# Side-chain replacements in a minibinder against Clostridium flagellin

A phenylalanine on an exposed strand marked the site on Clostridium flagellin, the building block of the flagellar filament. The starting 84-residue minibinder paired with its backbone and surrounded it with nonpolar side chains.

Target sequence: MMINETTNLSASITLKDATGADVTVAYVSTSLDGGTQNFNIALSVQNKTLLDTVGATNIAGETAAQQYTEFETAVKSRAKELGYVIFA

Starting binder: DNSTLYIAIEFSGLNKGKVSEKVVDEIFKLFRENIENIDKLSEKLSKAAKKHGILFFIADPDGKVVDASSDDKELIEAHIKALN

The two are predicted to dock like this:
């Protein structure tokens, strides 16, 4: 018997607004299906103006690109656990 | 003004050899390099998706398609419904 696993990963990308508080500027997500080995990357832009501000950071000092890269690493790691052959 | 957009790209046929790791890495690089310039990201993703035969679309919050790499409206609408 083969058991197919599916999983969804999501994260908020955050940047400081004018007040110095973190706000969500985008959501990023993926759906992973070990049976088909299809996957997606979906980006839901919540605050385009702030997201388009080069060099902006959240309180932790991370840019949007750094936060996306962390998400991408998690996607590849989880896909490898599900048996995605292209990431082996 | 904070316009909301939904940008999606879908990799399919990976276990059938239709999309290589190199192509996936190319798309990931476009996200990494251009996420701080959404208009440029959208343009570069559209070109790359069309070049490699990958599903790409941009939708507004009402689910209206702004740009797509395919004329397969049924496929795109199914993907948009999954967002809701």
């Amino acid at each position: 018997m083969m058991i197919n696993e599916t999983t969804n990963l999501s994260a908020s990308i955050t940047l400081k607004d004018a007040t110095g508080a973190d706000v969500t500027v985008a959501y990023v997500s993926t759906s992973l299906d070990g049976g088909t080995q299809n996957f997606n990357i979906a980006l839901s832009v919540q605050n385009k103006t702030l997201l388009d501000t080069v060099g902006a950071t959240n309180i932790a000092g991370e840019t949007a690109a750094q936060q996306y890269t962390e998400f991408e690493t998690a996607v590849k790691s989880r896909a490898k656990e599900l048996g995605y052959v292209i990431f082996a | 003004d904070n316009s909301t957009l939904y940008i999606a790209i879908e990799f399919s046929g990976l276990n059938k050899g239709k999309v290589s790791e190199k192509v996936v890495d190319e798309i990931f690089k476009l996200f990494r390099e251009n996420i701080e310039n959404i208009d440029k990201l959208s343009e570069k993703l559209s070109k790359a998706a069309k070049k490699h035969g990958i599903l790409f679309f941009i939708a507004d919050p009402d689910g209206k398609v702004v740009d797509a790499s395919s004329d397969d409206k049924e496929l795109i609408e199914a993907h948009i419904k999954a967002l809701n």

All structures and changes in binding were computational predictions, and none was measured in a laboratory.

The binder's first strand formed backbone hydrogen bonds with this residue, target Phe39, and with target Ile41, Leu43 and Val45. Its first helix lay against target Tyr68, Glu72, Lys76, Ile86 and Phe87. Each candidate was made by replacing binder residues in the parent, the best design up to that point.

## Candidate 1

Glycine in place of Lys16 ranked level with the parent and was not kept. Neither residue made steady contact with the target from this loop, and the loss of neighbouring Asn15's hydrogen bond to target Thr36 had no evident cost.

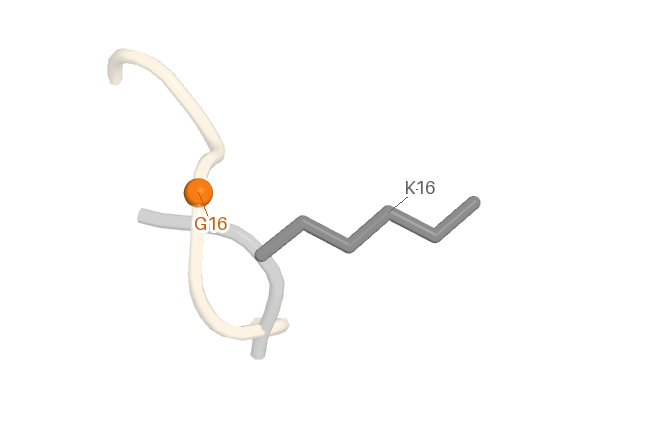
Glycine in place of Lys16, with the old side chain gray and the new residue orange; target residues, blue in close-ups, are too distant to appear. Only one of the repeated predictions is pictured each time, with dashes for its possible hydrogen bonds; some don't hold up in repeat predictions, and the text doesn't count them.

## Candidate 2

With asparagine in place of Gly13, the predicted effect was neutral, and the parent stayed. Both residues hydrogen-bonded to target Asn38 through the binder backbone, which may explain why the side chain mattered little.

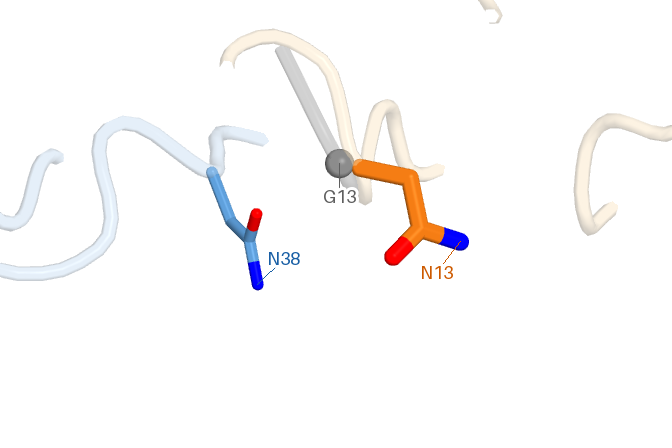
Asparagine in place of Gly13, beside target Asn38.

## Candidate 3

Phenylalanine in place of Glu10 ranked higher, giving a new parent. Both side chains rested against target Asn40, and binder Val24 gained contact with target Ile86. An aromatic ring may cover the asparagine better than a carboxylate, which is costly to shield from water. Phenylalanine also generally suits strands better.

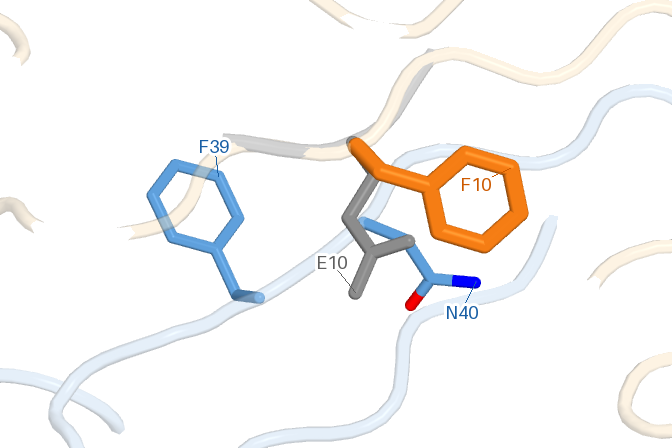
Phenylalanine in place of Glu10, with target Phe39 and Asn40.

## Candidate 4

Isoleucine in place of Phe28 came out even and was set aside. The smaller helix residue lost target Lys76 but still reached target Phe39, Ile41, Glu72 and Phe87. Binder Val24 gained contact with target Phe39, perhaps compensating.

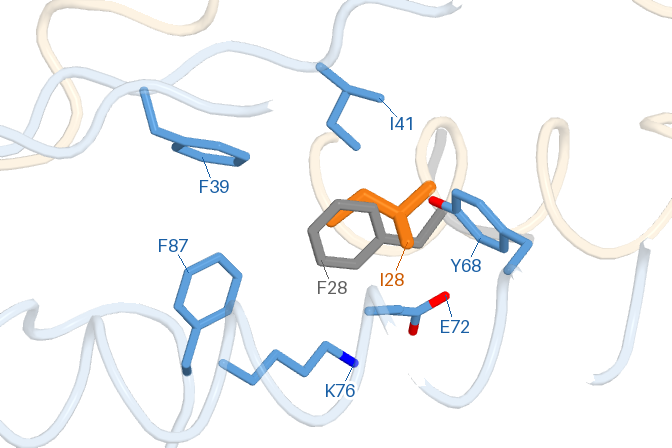
Isoleucine in place of Phe28, among target Phe39, Ile41, Tyr68, Glu72, Lys76 and Phe87.

## Candidate 5

This candidate combined proline in place of Ala8, alanine in place of Phe10, lysine in place of Leu14 and alanine in place of Val65. It ranked far lower and was discarded.

On the strand, Pro8 and Ala10 only grazed target Ala42 and Asn40, against which their predecessors had rested. Lys14 lost the loop's hold on target Phe39 and Ile86, and binder Ile7 and Asn15 also lost contacts. Position 65 had no steady contact either way. Proline tends to distort strands and lysine suits nonpolar patches poorly, so both were plausible causes, but no replacement was isolated.

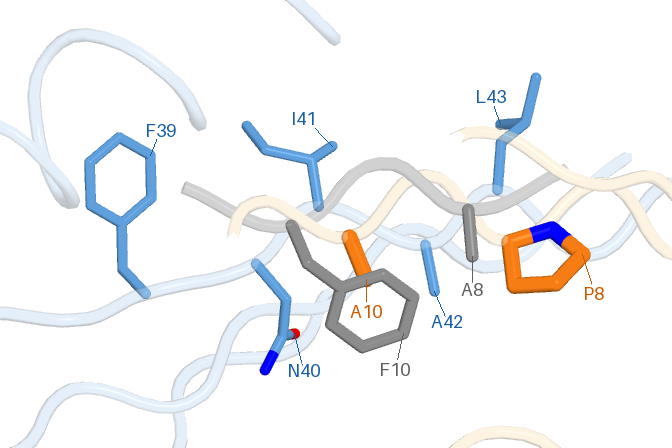
Proline in place of Ala8 and alanine in place of Phe10, along target Phe39 to Leu43.

## Candidate 6

Histidine in place of Leu5 left the ranking about the same and was not adopted. It preserved the strand's backbone hydrogen bond with target Val45 and added packing against that residue, without apparent benefit.

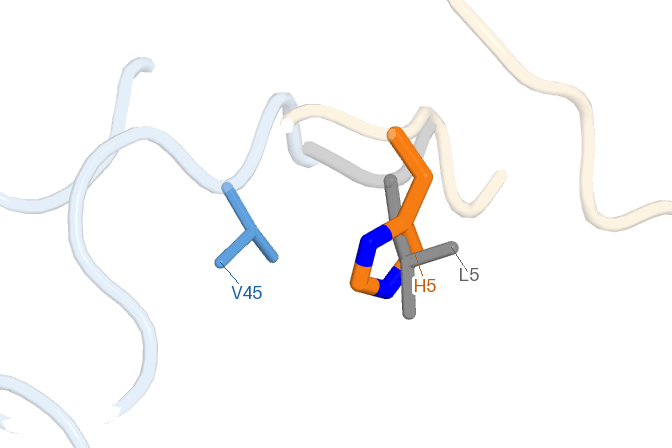
Histidine in place of Leu5, next to target Val45.

## Candidate 7

Tryptophan in place of Asp25 matched the parent in silico and was not retained. The helix lost its salt bridge to target Lys76, and the indole found no steady partner, suggesting that this charge pair contributed little.

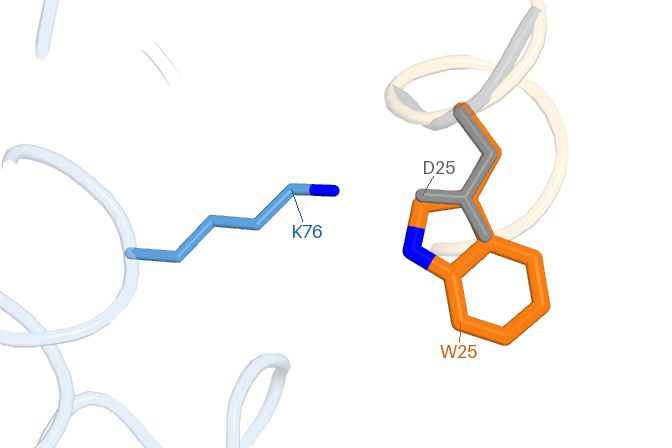
Tryptophan in place of Asp25, with target Lys76.

## Candidate 8

Threonine in place of Tyr6 came out ahead in the prediction and was carried forward. Tyrosine had lain against target Ser44, whereas threonine only brushed it and Leu43. Nearby, binder Thr4 and Leu5 gained packing against target Gln46 and Val45, respectively. Threonine is β-branched and favours extended backbones, so it may have helped the strand settle against the target.

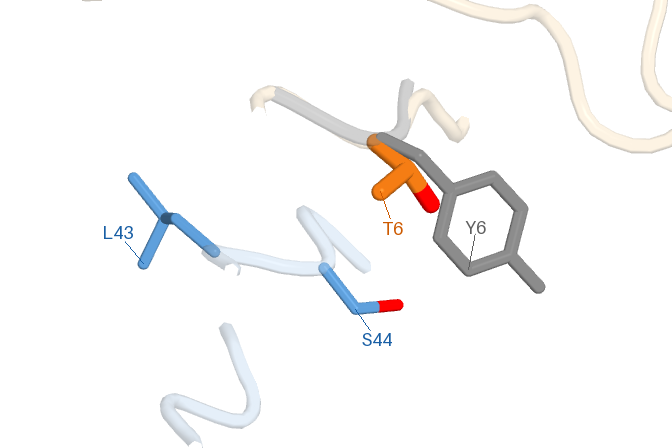
Threonine in place of Tyr6, opposite target Leu43 and Ser44.

## Candidate 9

Tyrosine in place of Leu5, valine in place of Phe11, phenylalanine in place of Leu14 and aspartate in place of Glu36 were introduced together. The predicted effect was negative, so the parent stayed.

Tyr5 and Val11 preserved the strand pairing, and Tyr5 also reached target Lys48. Asp36 remained peripheral. Phe14, however, left target Phe39 and Ile86, while binder Asn15 lost its hydrogen bond to target Thr36. Displacement of this loop was a possible cause, although the replacements were not separated here.

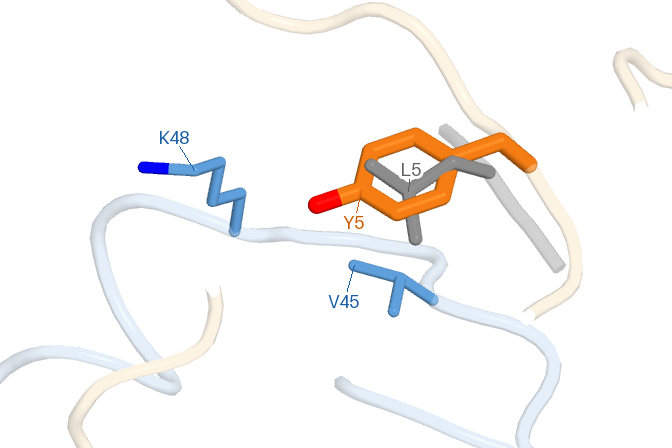
Tyrosine in place of Leu5, with target Val45 and Lys48.

## Candidate 10

Glycine in place of Glu36 made no clear difference and was dropped. The loop glutamate had only skimmed target Leu51, Asp52 and Thr63 to Ala65, so there was probably little to lose.

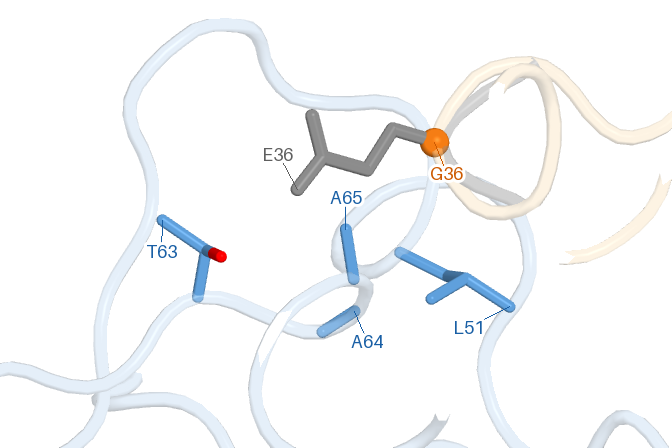
Glycine in place of Glu36, near target Leu51, Thr63, Ala64 and Ala65.

## Candidate 11

Asparagine in place of Ser12 ranked alongside the parent, which was retained. The larger loop residue turned a glancing contact with target Asn38 into closer packing, but this alone brought no advantage.

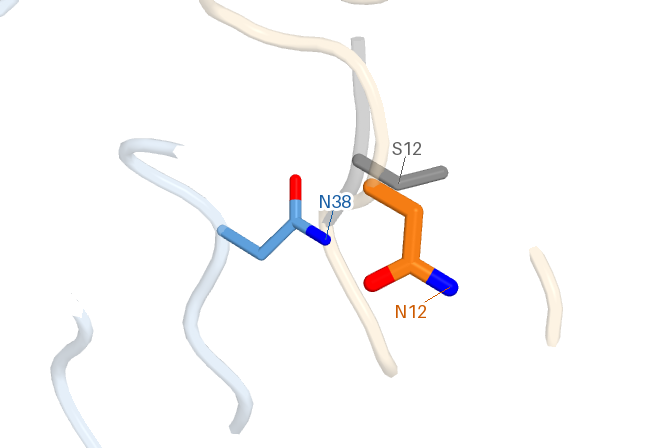
Asparagine in place of Ser12, beside target Asn38.

## Candidate 12

For aspartate in place of Glu36, the predicted effect was neutral, and the parent was unchanged. The shorter acid made only faint contact with target Leu51 to Val54. This replacement was therefore insufficient by itself to explain the decline of candidate 9.

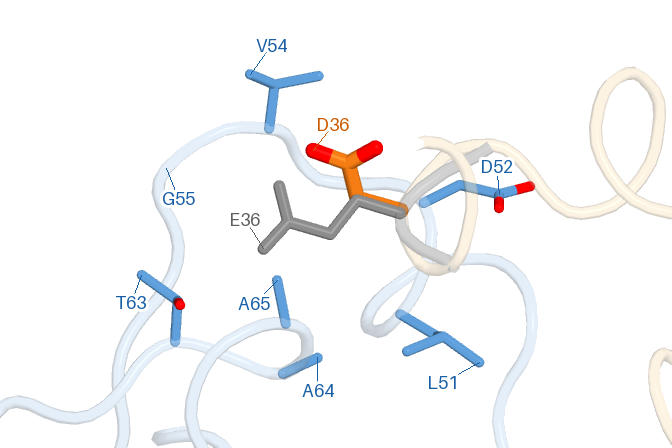
Aspartate in place of Glu36, near target Leu51, Asp52, Val54 and Thr63 to Ala65.

## Candidate 13

This candidate combined aspartate in place of Ser3, asparagine in place of Ser12, isoleucine in place of Leu14 and lysine in place of Glu21. It outperformed the parent in silico, and all four replacements were carried forward.

Ser3 had scarcely reached the target, whereas Asp3 formed backbone hydrogen bonds with target Asn47 and Lys48 and also bonded to target Thr49. Asn12 rested against target Asn38, as in the neutral candidate 11. Ile14 kept target Phe39 and Ile86, and Lys21 stayed against that same isoleucine. Elsewhere, binder Glu36 gained a hydrogen bond to the backbone of target Ala64, and binder Asp25 lost its salt bridge. Extended pairing at position 3 was a plausible explanation, but Asp3 was never tested alone.

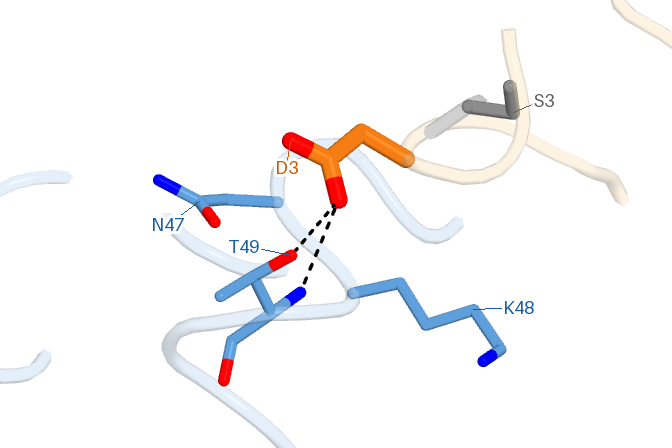
Aspartate in place of Ser3, with target Asn47, Lys48 and Thr49.

## Candidate 14

The replacements were tryptophan in place of Thr4, arginine in place of Thr6, isoleucine in place of Lys21 and valine in place of Leu41. The candidate came out far behind in the prediction and was rejected.

Trp4 still met target Gln46, Arg6 remained in light contact with the target strand, and Ile21 added target Phe87. Val41 lost a marginal contact with target Leu43. Binder Asp3 lost its backbone pairing with target Asn47 and Lys48, even as contacts formed elsewhere. Bulky residues at both threonine positions may have unsettled this end of the strand, although no single cause was established.

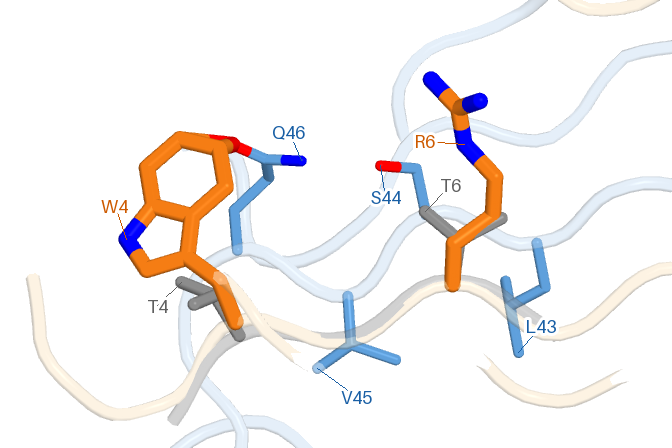
Tryptophan in place of Thr4 and arginine in place of Thr6, along target Leu43 to Gln46.

## Candidate 15

With alanine in place of Ile7, serine in place of Asn15, isoleucine in place of Phe28 and aspartate in place of Glu36, the candidate underperformed in silico and was not kept.

Ala7 retained its backbone bond with target Leu43, and Ser15 still bonded to target Thr36 but no longer lay against it. Ile28 lost target Ile41, Lys76 and Phe87 while gaining a backbone bond to target Tyr68. Asp36 lost the hydrogen bonds to target Ala64 and Ala65. Those last two replacements had each been neutral in earlier parents, so the cost may have come from the others or from accumulated losses.

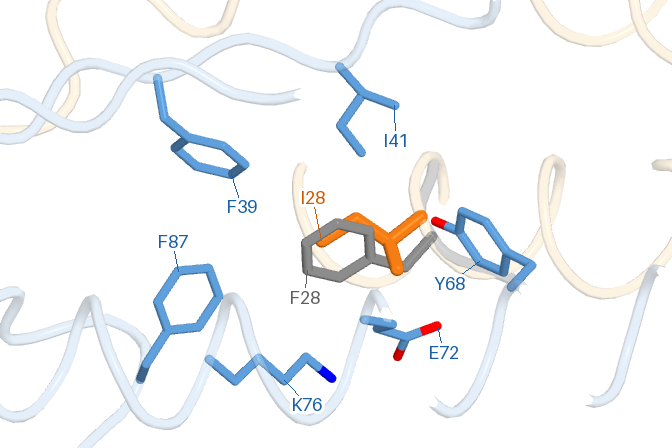
Isoleucine in place of Phe28, with target Phe39, Ile41, Tyr68, Glu72, Lys76 and Phe87.

## Candidate 16

Phenylalanine in place of Leu41 ranked about the same and was not adopted. From the binder's second helix, the ring only grazed target Leu43, as leucine had.

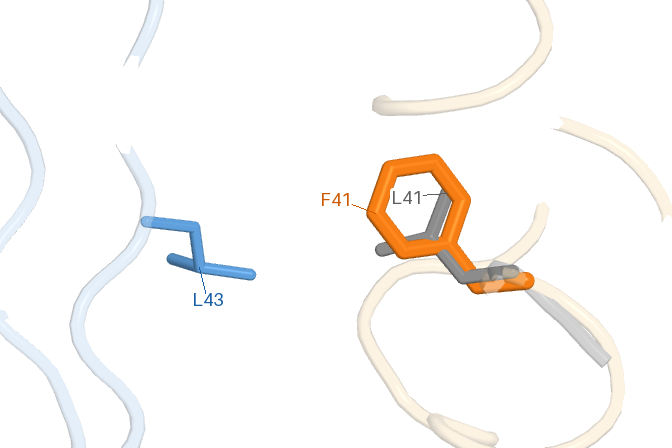
Phenylalanine in place of Leu41, near target Leu43.

## Final design

Candidate 13 was the best design, ranking far higher than the start with a confidently predicted interface. Its new residues were Asp3, Thr6, Phe10, Asn12, Ile14 and Lys21.

Final binder: DNDTLTIAIFFNGINKGKVSKKVVDEIFKLFRENIENIDKLSEKLSKAAKKHGILFFIADPDGKVVDASSDDKELIEAHIKALN

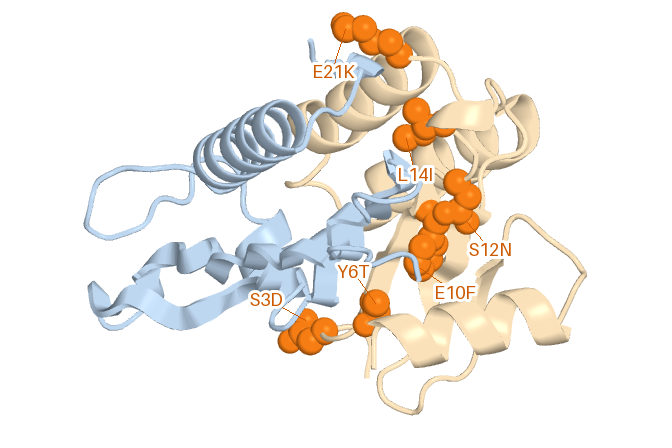
The final complex, with the target pale blue, the binder pale orange and side chains that differ from the start as orange spheres.

## What the predictions favoured

The predictions favoured a binder strand whose positions 5, 7, 9 and 11 paired with target Val45, Leu43, Ile41 and Phe39. In the best design, Asp3 extended the hydrogen bonding to target Asn47 through Thr49. Threonine at binder position 6 and phenylalanine at 10, both good strand formers, were the individually supported gains.

Nonpolar binder residues covered the adjoining surface: leucine or isoleucine at 14 against target Phe39 and Ile86, and phenylalanine at 28, where isoleucine was tolerated alone. Binder Val24, Phe31, Ile35 and Ile38 added packing, while Arg32 and Asp39 formed salt bridges with target Glu72 and Lys48, although none of these six was varied.

Single replacements at binder positions 5, 12, 13, 16, 25, 36 and 41 changed little. The predictions argued against combinations that put proline in the strand, lysine or phenylalanine at 14, bulky residues at 4 and 6, or smaller side chains at several interface positions at once.